User: The target is a DUF4440 domain-containing protein from a Rhodospirillaceae bacterium.

Target sequence: MTRRDELVTEVVDLLARYQQAIETGTRDEIQTMVHLPVGYITEDDVQMRERYPFDPVKLREVTGFHHGKSEYDVIAVDETKAHIQITATRMRADDSPIEYVSAFYILQKRDGTWKIAAFSGIRTEA

Starting binder: MDVDEIAEKIEEILGKNKKGEKTFNELKDEILEVLKKYKDKVDKETIKRALYKVAGKAKNYITLDLFLLLIDIVIEELD

The predicted pose of the binder on its target:
Amino acid sequence: MTRRDELVTEVVDLLARYQQAIETGTRDEIQTMVHLPVGYITEDDVQMRERYPFDPVKLREVTGFHHGKSEYDVIAVDETKAHIQITATRMRADDSPIEYVSAFYILQKRDGTWKIAAFSGIRTEA
Amino acid sequence: MDVDEIAEKIEEILGKNKKGEKTFNELKDEILEVLKKYKDKVDKETIKRALYKVAGKAKNYITLDLFLLLIDIVIEELD
């Protein structure tokens, strides 16, 4: 197993735990998986937030979000940073789709721990 | 004023922003401008519920993640 393969495994594991926390966890749980401040690339700026910005419990309540299907592509990784392309579908319990997203995540490893530092999402069509 | 009335006003702003003609900050500022009219008349939880109700119905003007970010900022700025 190459060093790259080991790093890929580490970052994919973080992303899987992040997805699980979005599906069944709390804002506080997700916040342990992001670096603070965390960055969001919008249409016209970069918003740096001192806490993770939304409540996944409320999201599930109002949208019917139940689970997601995500594919990860590790575009680049080294000992300290990772660039991850994600293709995702958000679904209700009956597998009807809520949203299709193409996302780019930037991860950083600090003090031996990988966390998400920034998000950039673009809505896509099925 | 109730959750449904506030949600309708927010939906009007979003309905006018077809295919992202307004930027994230332009939408945020318009939503804030409307919500400031109710700040002293309606509790913050009612406003939050209205914003989340719109998120549950939003029809693809921006990503859900960006709209939830917008909600977080708006609620913070209403203080």

All structures and binding outcomes here are computed rather than measured.

The first step is F24Y+T63D. Binder F24 rests against target T42 and Q47, and binder T63 against target I122 and R123. Predicted verdict?

Reply: Strongly detrimental. Y24 gains a backbone hydrogen bond to target E43 but loses Q47. D63 loses its packing and sits near target E99, which may repel it. Either mutation could be responsible.

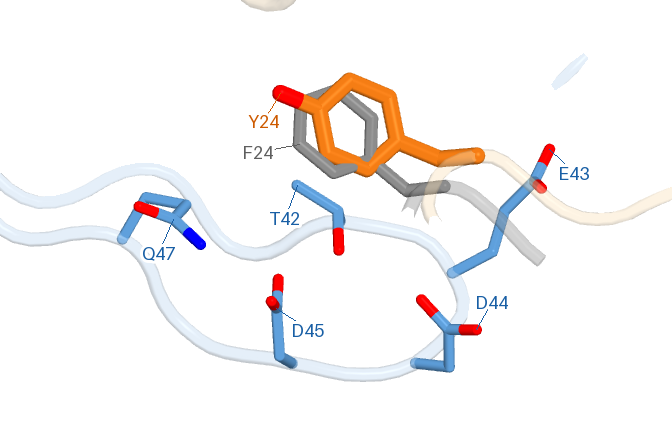
F24Y near target T42, E43 and Q47, with the old side chain gray, the new orange and the target blue. These views use one predicted model apiece and draw its polar contacts as dashes; a bond that most other predictions lack is treated as absent in the text.

User: Would F24I alone, replacing that same ring, help or hurt?

Reply: Hurt badly, by prediction. I24 keeps target T42 but loses Q47, suggesting that a shorter, branched side chain cannot span both.

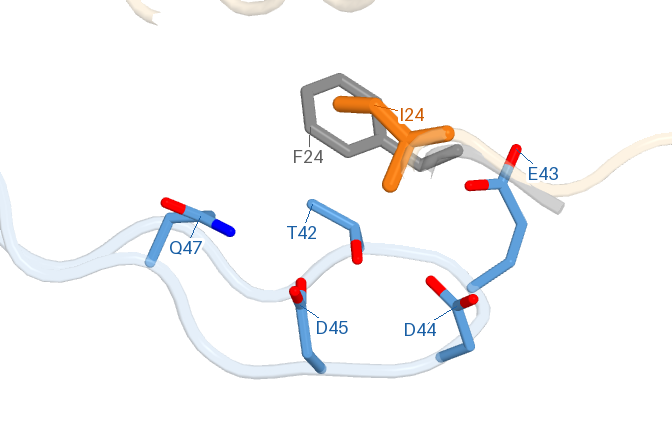
F24I near target T42 and Q47.

User: Does F24Y+N60K improve predicted affinity? Binder N60 makes a backbone hydrogen bond to target R123.

Reply: No, it drops. Y24 again loses target Q47, now bonding to D44 through backbone, and K60 has no lasting contact. Both losses may contribute.

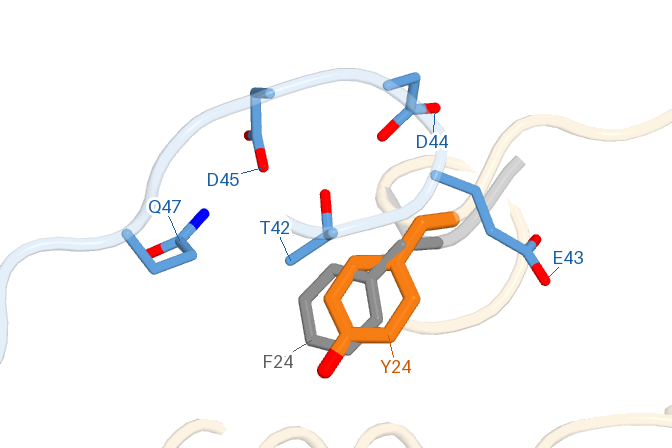
F24Y near target T42, D44 and Q47.

User: Binder E76, in helix 4, forms a salt bridge with target R49. Verdict on E76I?

Reply: Neutral in the model, so the incumbent stays. I76 only grazes R49. The bridge seems dispensable, perhaps because binder D72 also pairs with that arginine.

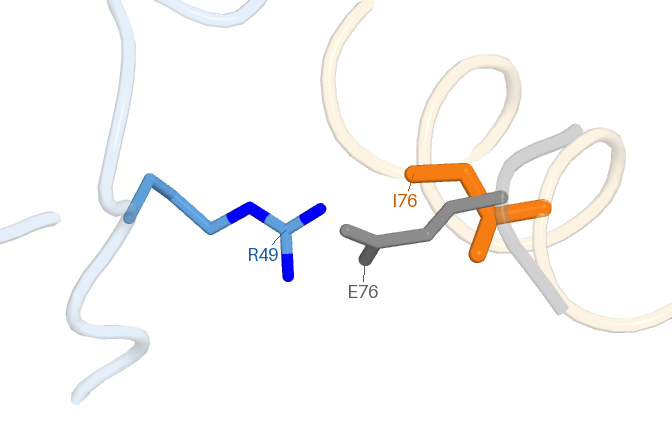
E76I beside target R49.

User: Would F24S+E76R, changing both the ring and that acid, help or hurt?

Reply: Hurt greatly, with no reliable binding arrangement predicted. Serine offers little packing surface and arginine could repel target R49, but these are guesses.

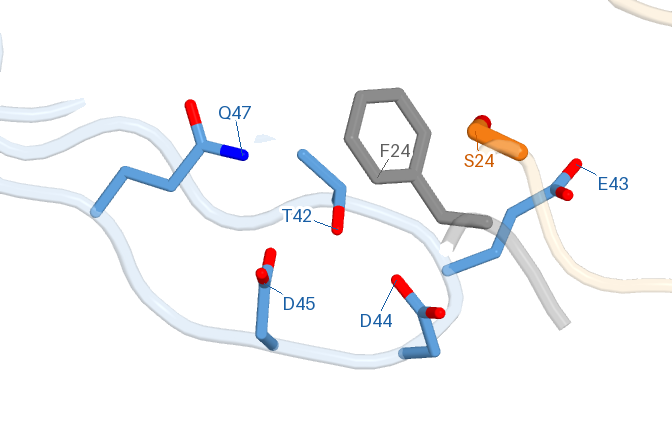
F24S with target T42 and Q47.

User: Binder I73 lies against target Q47 and R49, and E76 pairs with the latter. Does I73G+E76F improve predicted affinity?

Reply: No, it falls. G73 hardly reaches R49, and F76 finds no steady partner. Since position 76 tolerates isoleucine, I suspect glycine, which removes packing and tends to weaken helices.

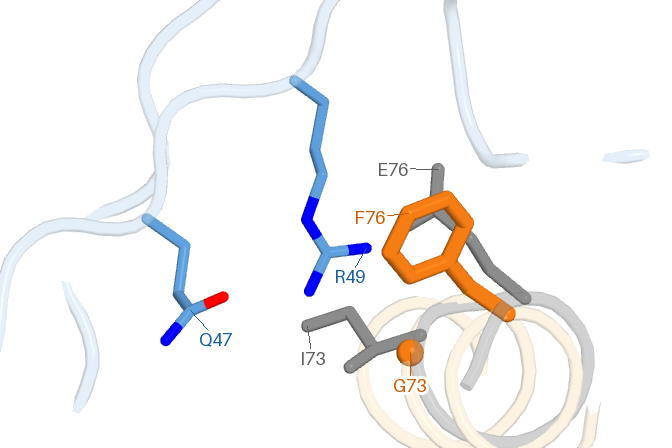
I73G+E76F near target Q47 and R49.

User: Binder Y52, in helix 3, packs against target K58 and V62. Verdict on Y52K?

Reply: Very detrimental, as modelled. K52 keeps V62 and forms a salt bridge with target E61, but leaves K58, while binder L64 loses target L59. The new bridge apparently cannot offset the rearranged packing.

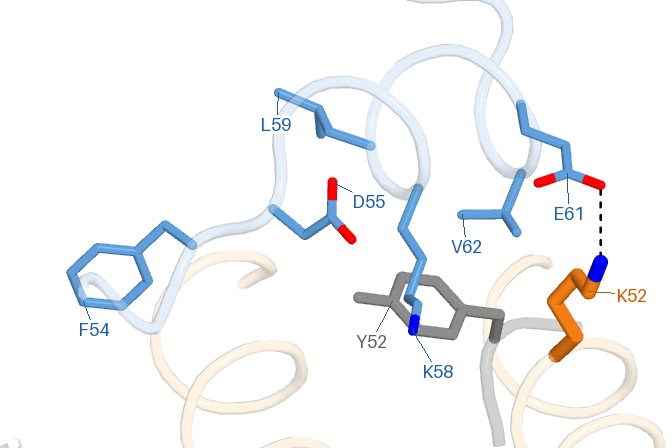
Y52K near target K58, E61 and V62.

User: Binder D72 bridges to target R49 and R51 and touches P53. Would D72M help or hurt?

Reply: Hurt severely: the prediction yields no trustworthy pose. Methionine cannot pair with arginines, so this acid probably anchors helix 4.

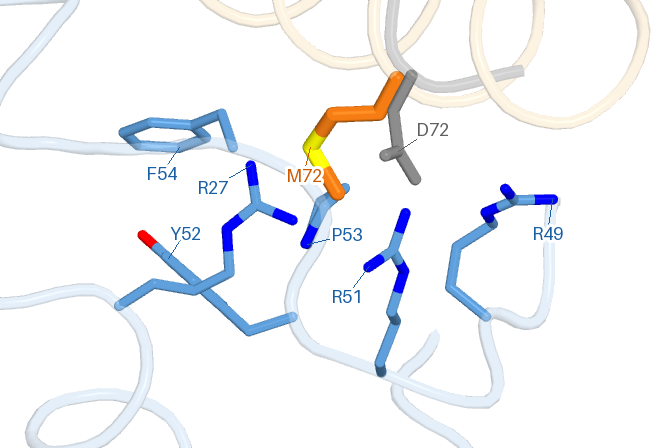
D72M laid onto the earlier design's pose, near target R49, R51 and P53.

User: Back at the tyrosine against target K58 and V62, does Y52R improve predicted affinity?

Reply: No, it drops sharply. R52 loses V62 and puts its charge beside K58. Together with Y52K, this suggests positive charge is unwelcome here.

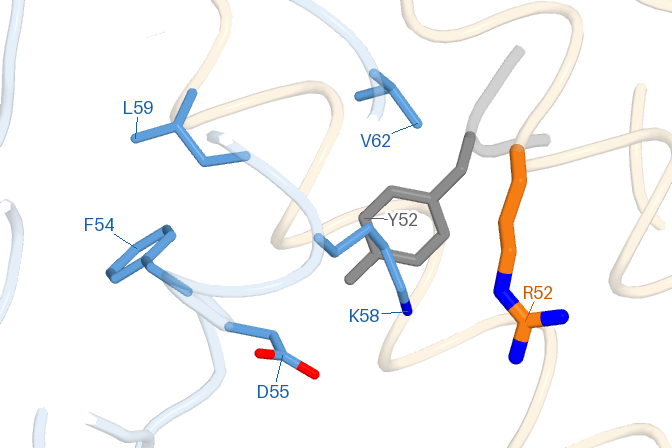
Y52R near target K58 and V62.

User: Binder L64 touches target L59 and makes a backbone hydrogen bond to E99. Verdict on L64V?

Reply: Detrimental, by prediction. V64 leans on E99, without the bond or the L59 contact. Valine's shorter, branched shape may fit this helical position poorly.

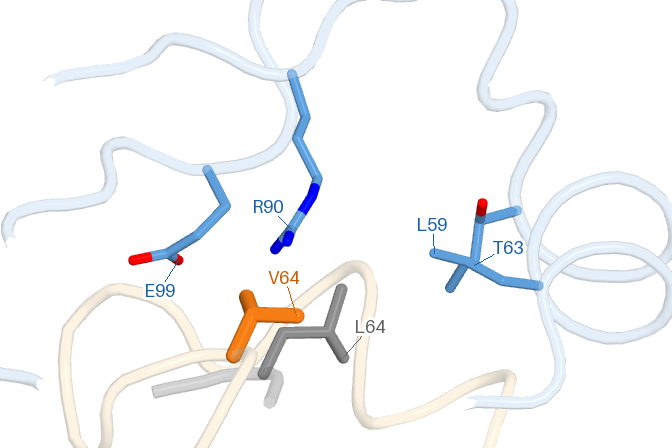
L64V near target L59 and E99.

User: Binder K48, in helix 3, has no persistent target contact. Would K48D help or hurt?

Reply: Help, the model says, and this becomes the incumbent. D48 forms a salt bridge with target K58, and binder N25 gains a backbone hydrogen bond to target D44. Reversing the charge likely suits this basic patch.

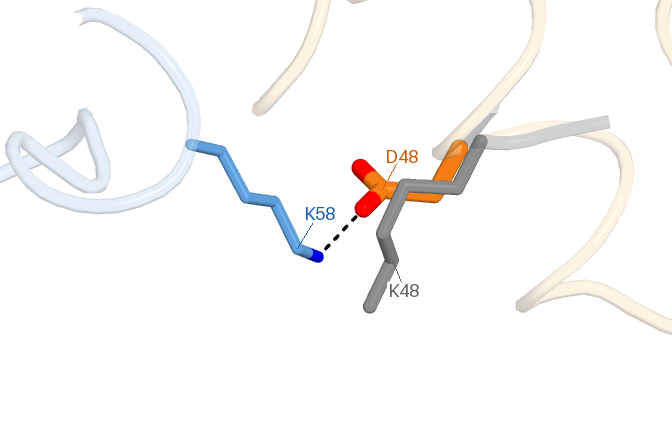
K48D beside target K58.

User: Binder K16, in helix 1, also lacks a steady contact. Does K16A improve predicted affinity?

Reply: No, it holds steady. A16 makes no lasting contact either, presumably being too far away. The K48D design remains the incumbent.

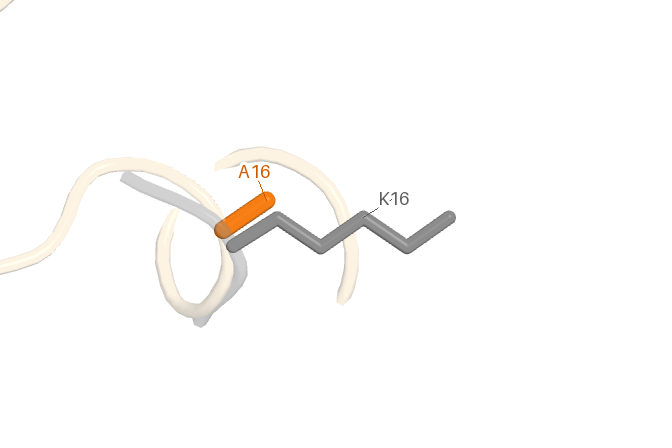
K16A, with no target residue close enough to draw.

User: Binder D48 pairs with target K58, while D72 pairs with target R49 and touches P53. Verdict on D48P+D72T?

Reply: Heavily detrimental in the prediction. Both bridges vanish, although T72 still touches P53 and hydrogen-bonds to its backbone. Proline may also distort helix 3, so the causes cannot be separated.

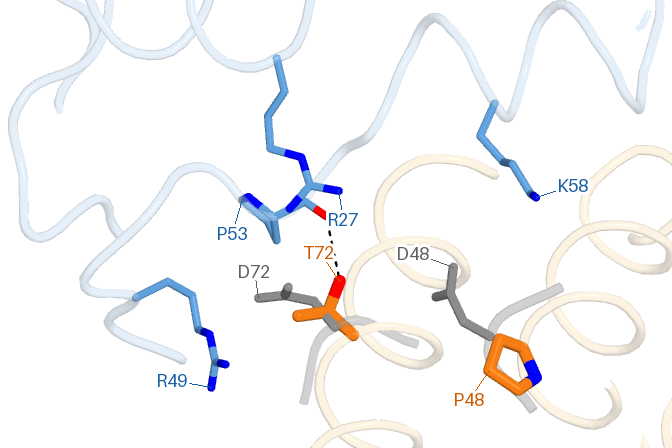
D48P+D72T near target R49, P53 and K58.

User: Binder Y52 now touches target K58, L59 and V62 and bonds to D55's backbone. Binder L68 touches target F54 and L59. Would Y52Q+L68Y help or hurt?

Reply: Neither, really, as computed, so the incumbent stands. Q52 keeps only K58, and binder D48 loses its bridge. Y68 covers target F54, K58 and L59 and bonds to L59's backbone, so one ring may compensate for the other.

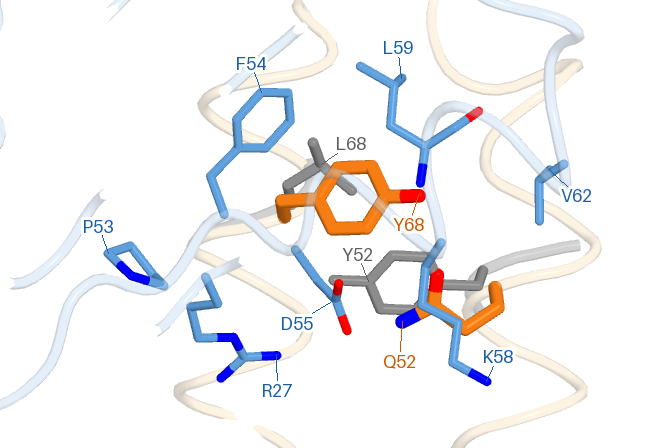
Y52Q+L68Y near target F54, K58 and L59.

User: Binder N25, in helix 2, hydrogen-bonds to target D44 and D45. Does N25H improve predicted affinity?

Reply: No, it is about the same, and the mutation is not kept. H25 packs against both acids and still bonds to D45, perhaps offsetting the lost bonds to D44.

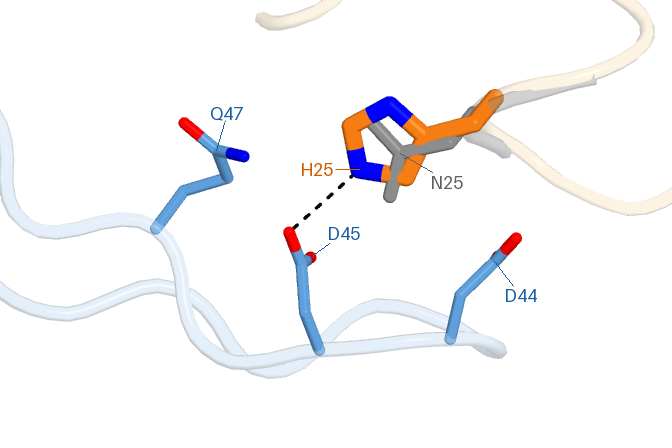
N25H near target D44 and D45.

User: Binder T63 touches target R123, and binder L69 nestles among target Y40, Q47, R49 and P53. Verdict on T63A+L69I?

Reply: Strongly detrimental, as predicted. A63 scarcely reaches R123, and I69 retains only Y40. Leucine's shape probably matters here, though neither mutation is tested alone.

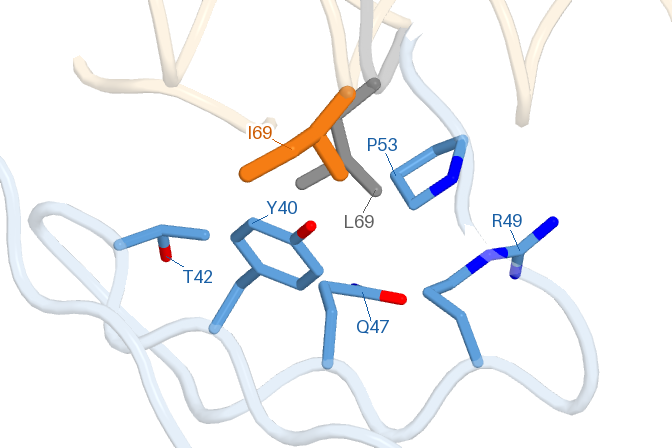
L69I near target Y40, Q47, R49 and P53.

User: Binder K59, in helix 3, just brushes target I98, and binder L68 rests on target F54 and L59. Would K59V+L68S help or hurt?

Reply: Help, by prediction, making a new incumbent that also retains K48D. V59 packs against target I98 and E99 and makes a backbone hydrogen bond to R123, while S68 keeps only F54. Valine's added contacts are a plausible cause, but the credit belongs to the pair.

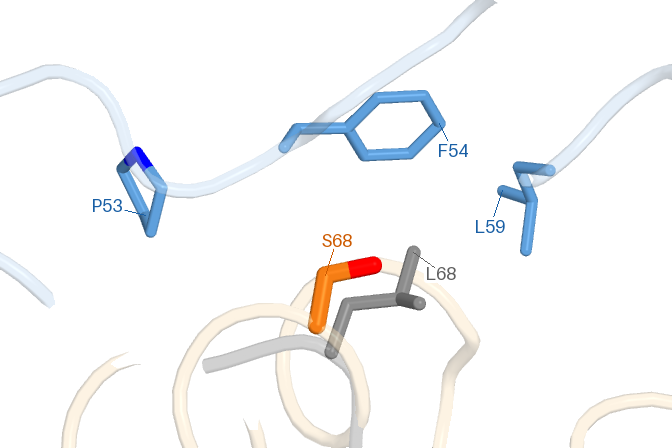
L68S near target P53, F54 and L59.

User: Binder L64 now packs against target E99, keeping their backbone bond, and binder E77 has no steady partner. Does L64S+E77K improve predicted affinity?

Reply: No, it declines. S64 touches target L59 and hydrogen-bonds to R90 and E99, while K77 stays unpaired. These contacts don't explain the drop; lost leucine bulk or added positive charge might.

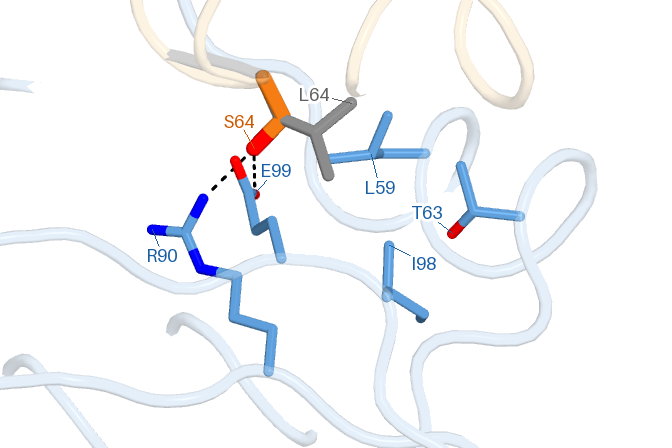
L64S near target L59, R90 and E99.

User: Which design is best overall, and what does this target want?

Reply: The best carries K48D+K59V+L68S. It is predicted to bind far better than the start, with a confidently modelled interface.

Final binder: MDVDEIAEKIEEILGKNKKGEKTFNELKDEILEVLKKYKDKVDKETIDRALYKVAGKAVNYITLDLFSLLIDIVIEELD

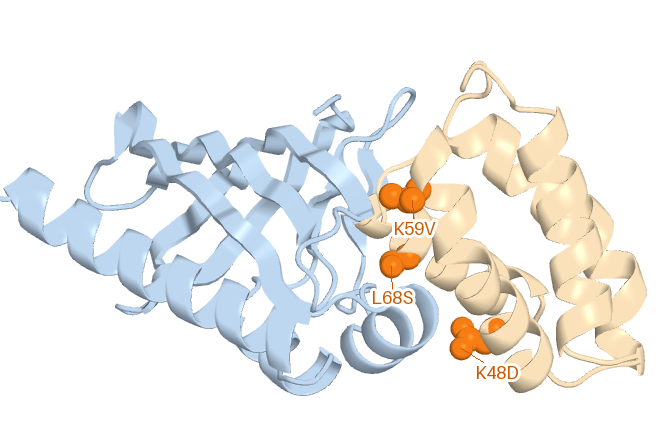
The final complex, with the target pale blue, the binder pale orange and the mutated side chains as orange spheres.

The predictions favor acids facing the target's basic residues: binder D72 against target R27, R49 and R51, and binder D48 against target K58. Binder D65 also pairs with target R90, though it is never varied, while the bridge from binder E76 seems optional.

For packing, they favor phenylalanine at binder position 24, spanning target T42 and Q47, and leucine at binder 64. Binder T63, L69 and I73 look worth keeping, and V59 works together with S68, though this evidence comes from paired mutations. Binder 25 accepts asparagine or histidine against the acidic D44–D45 loop of the target.

The predictions argue against positive charge at binder 48 or 52, removing the acid at 72, and smaller side chains at 24 or 64.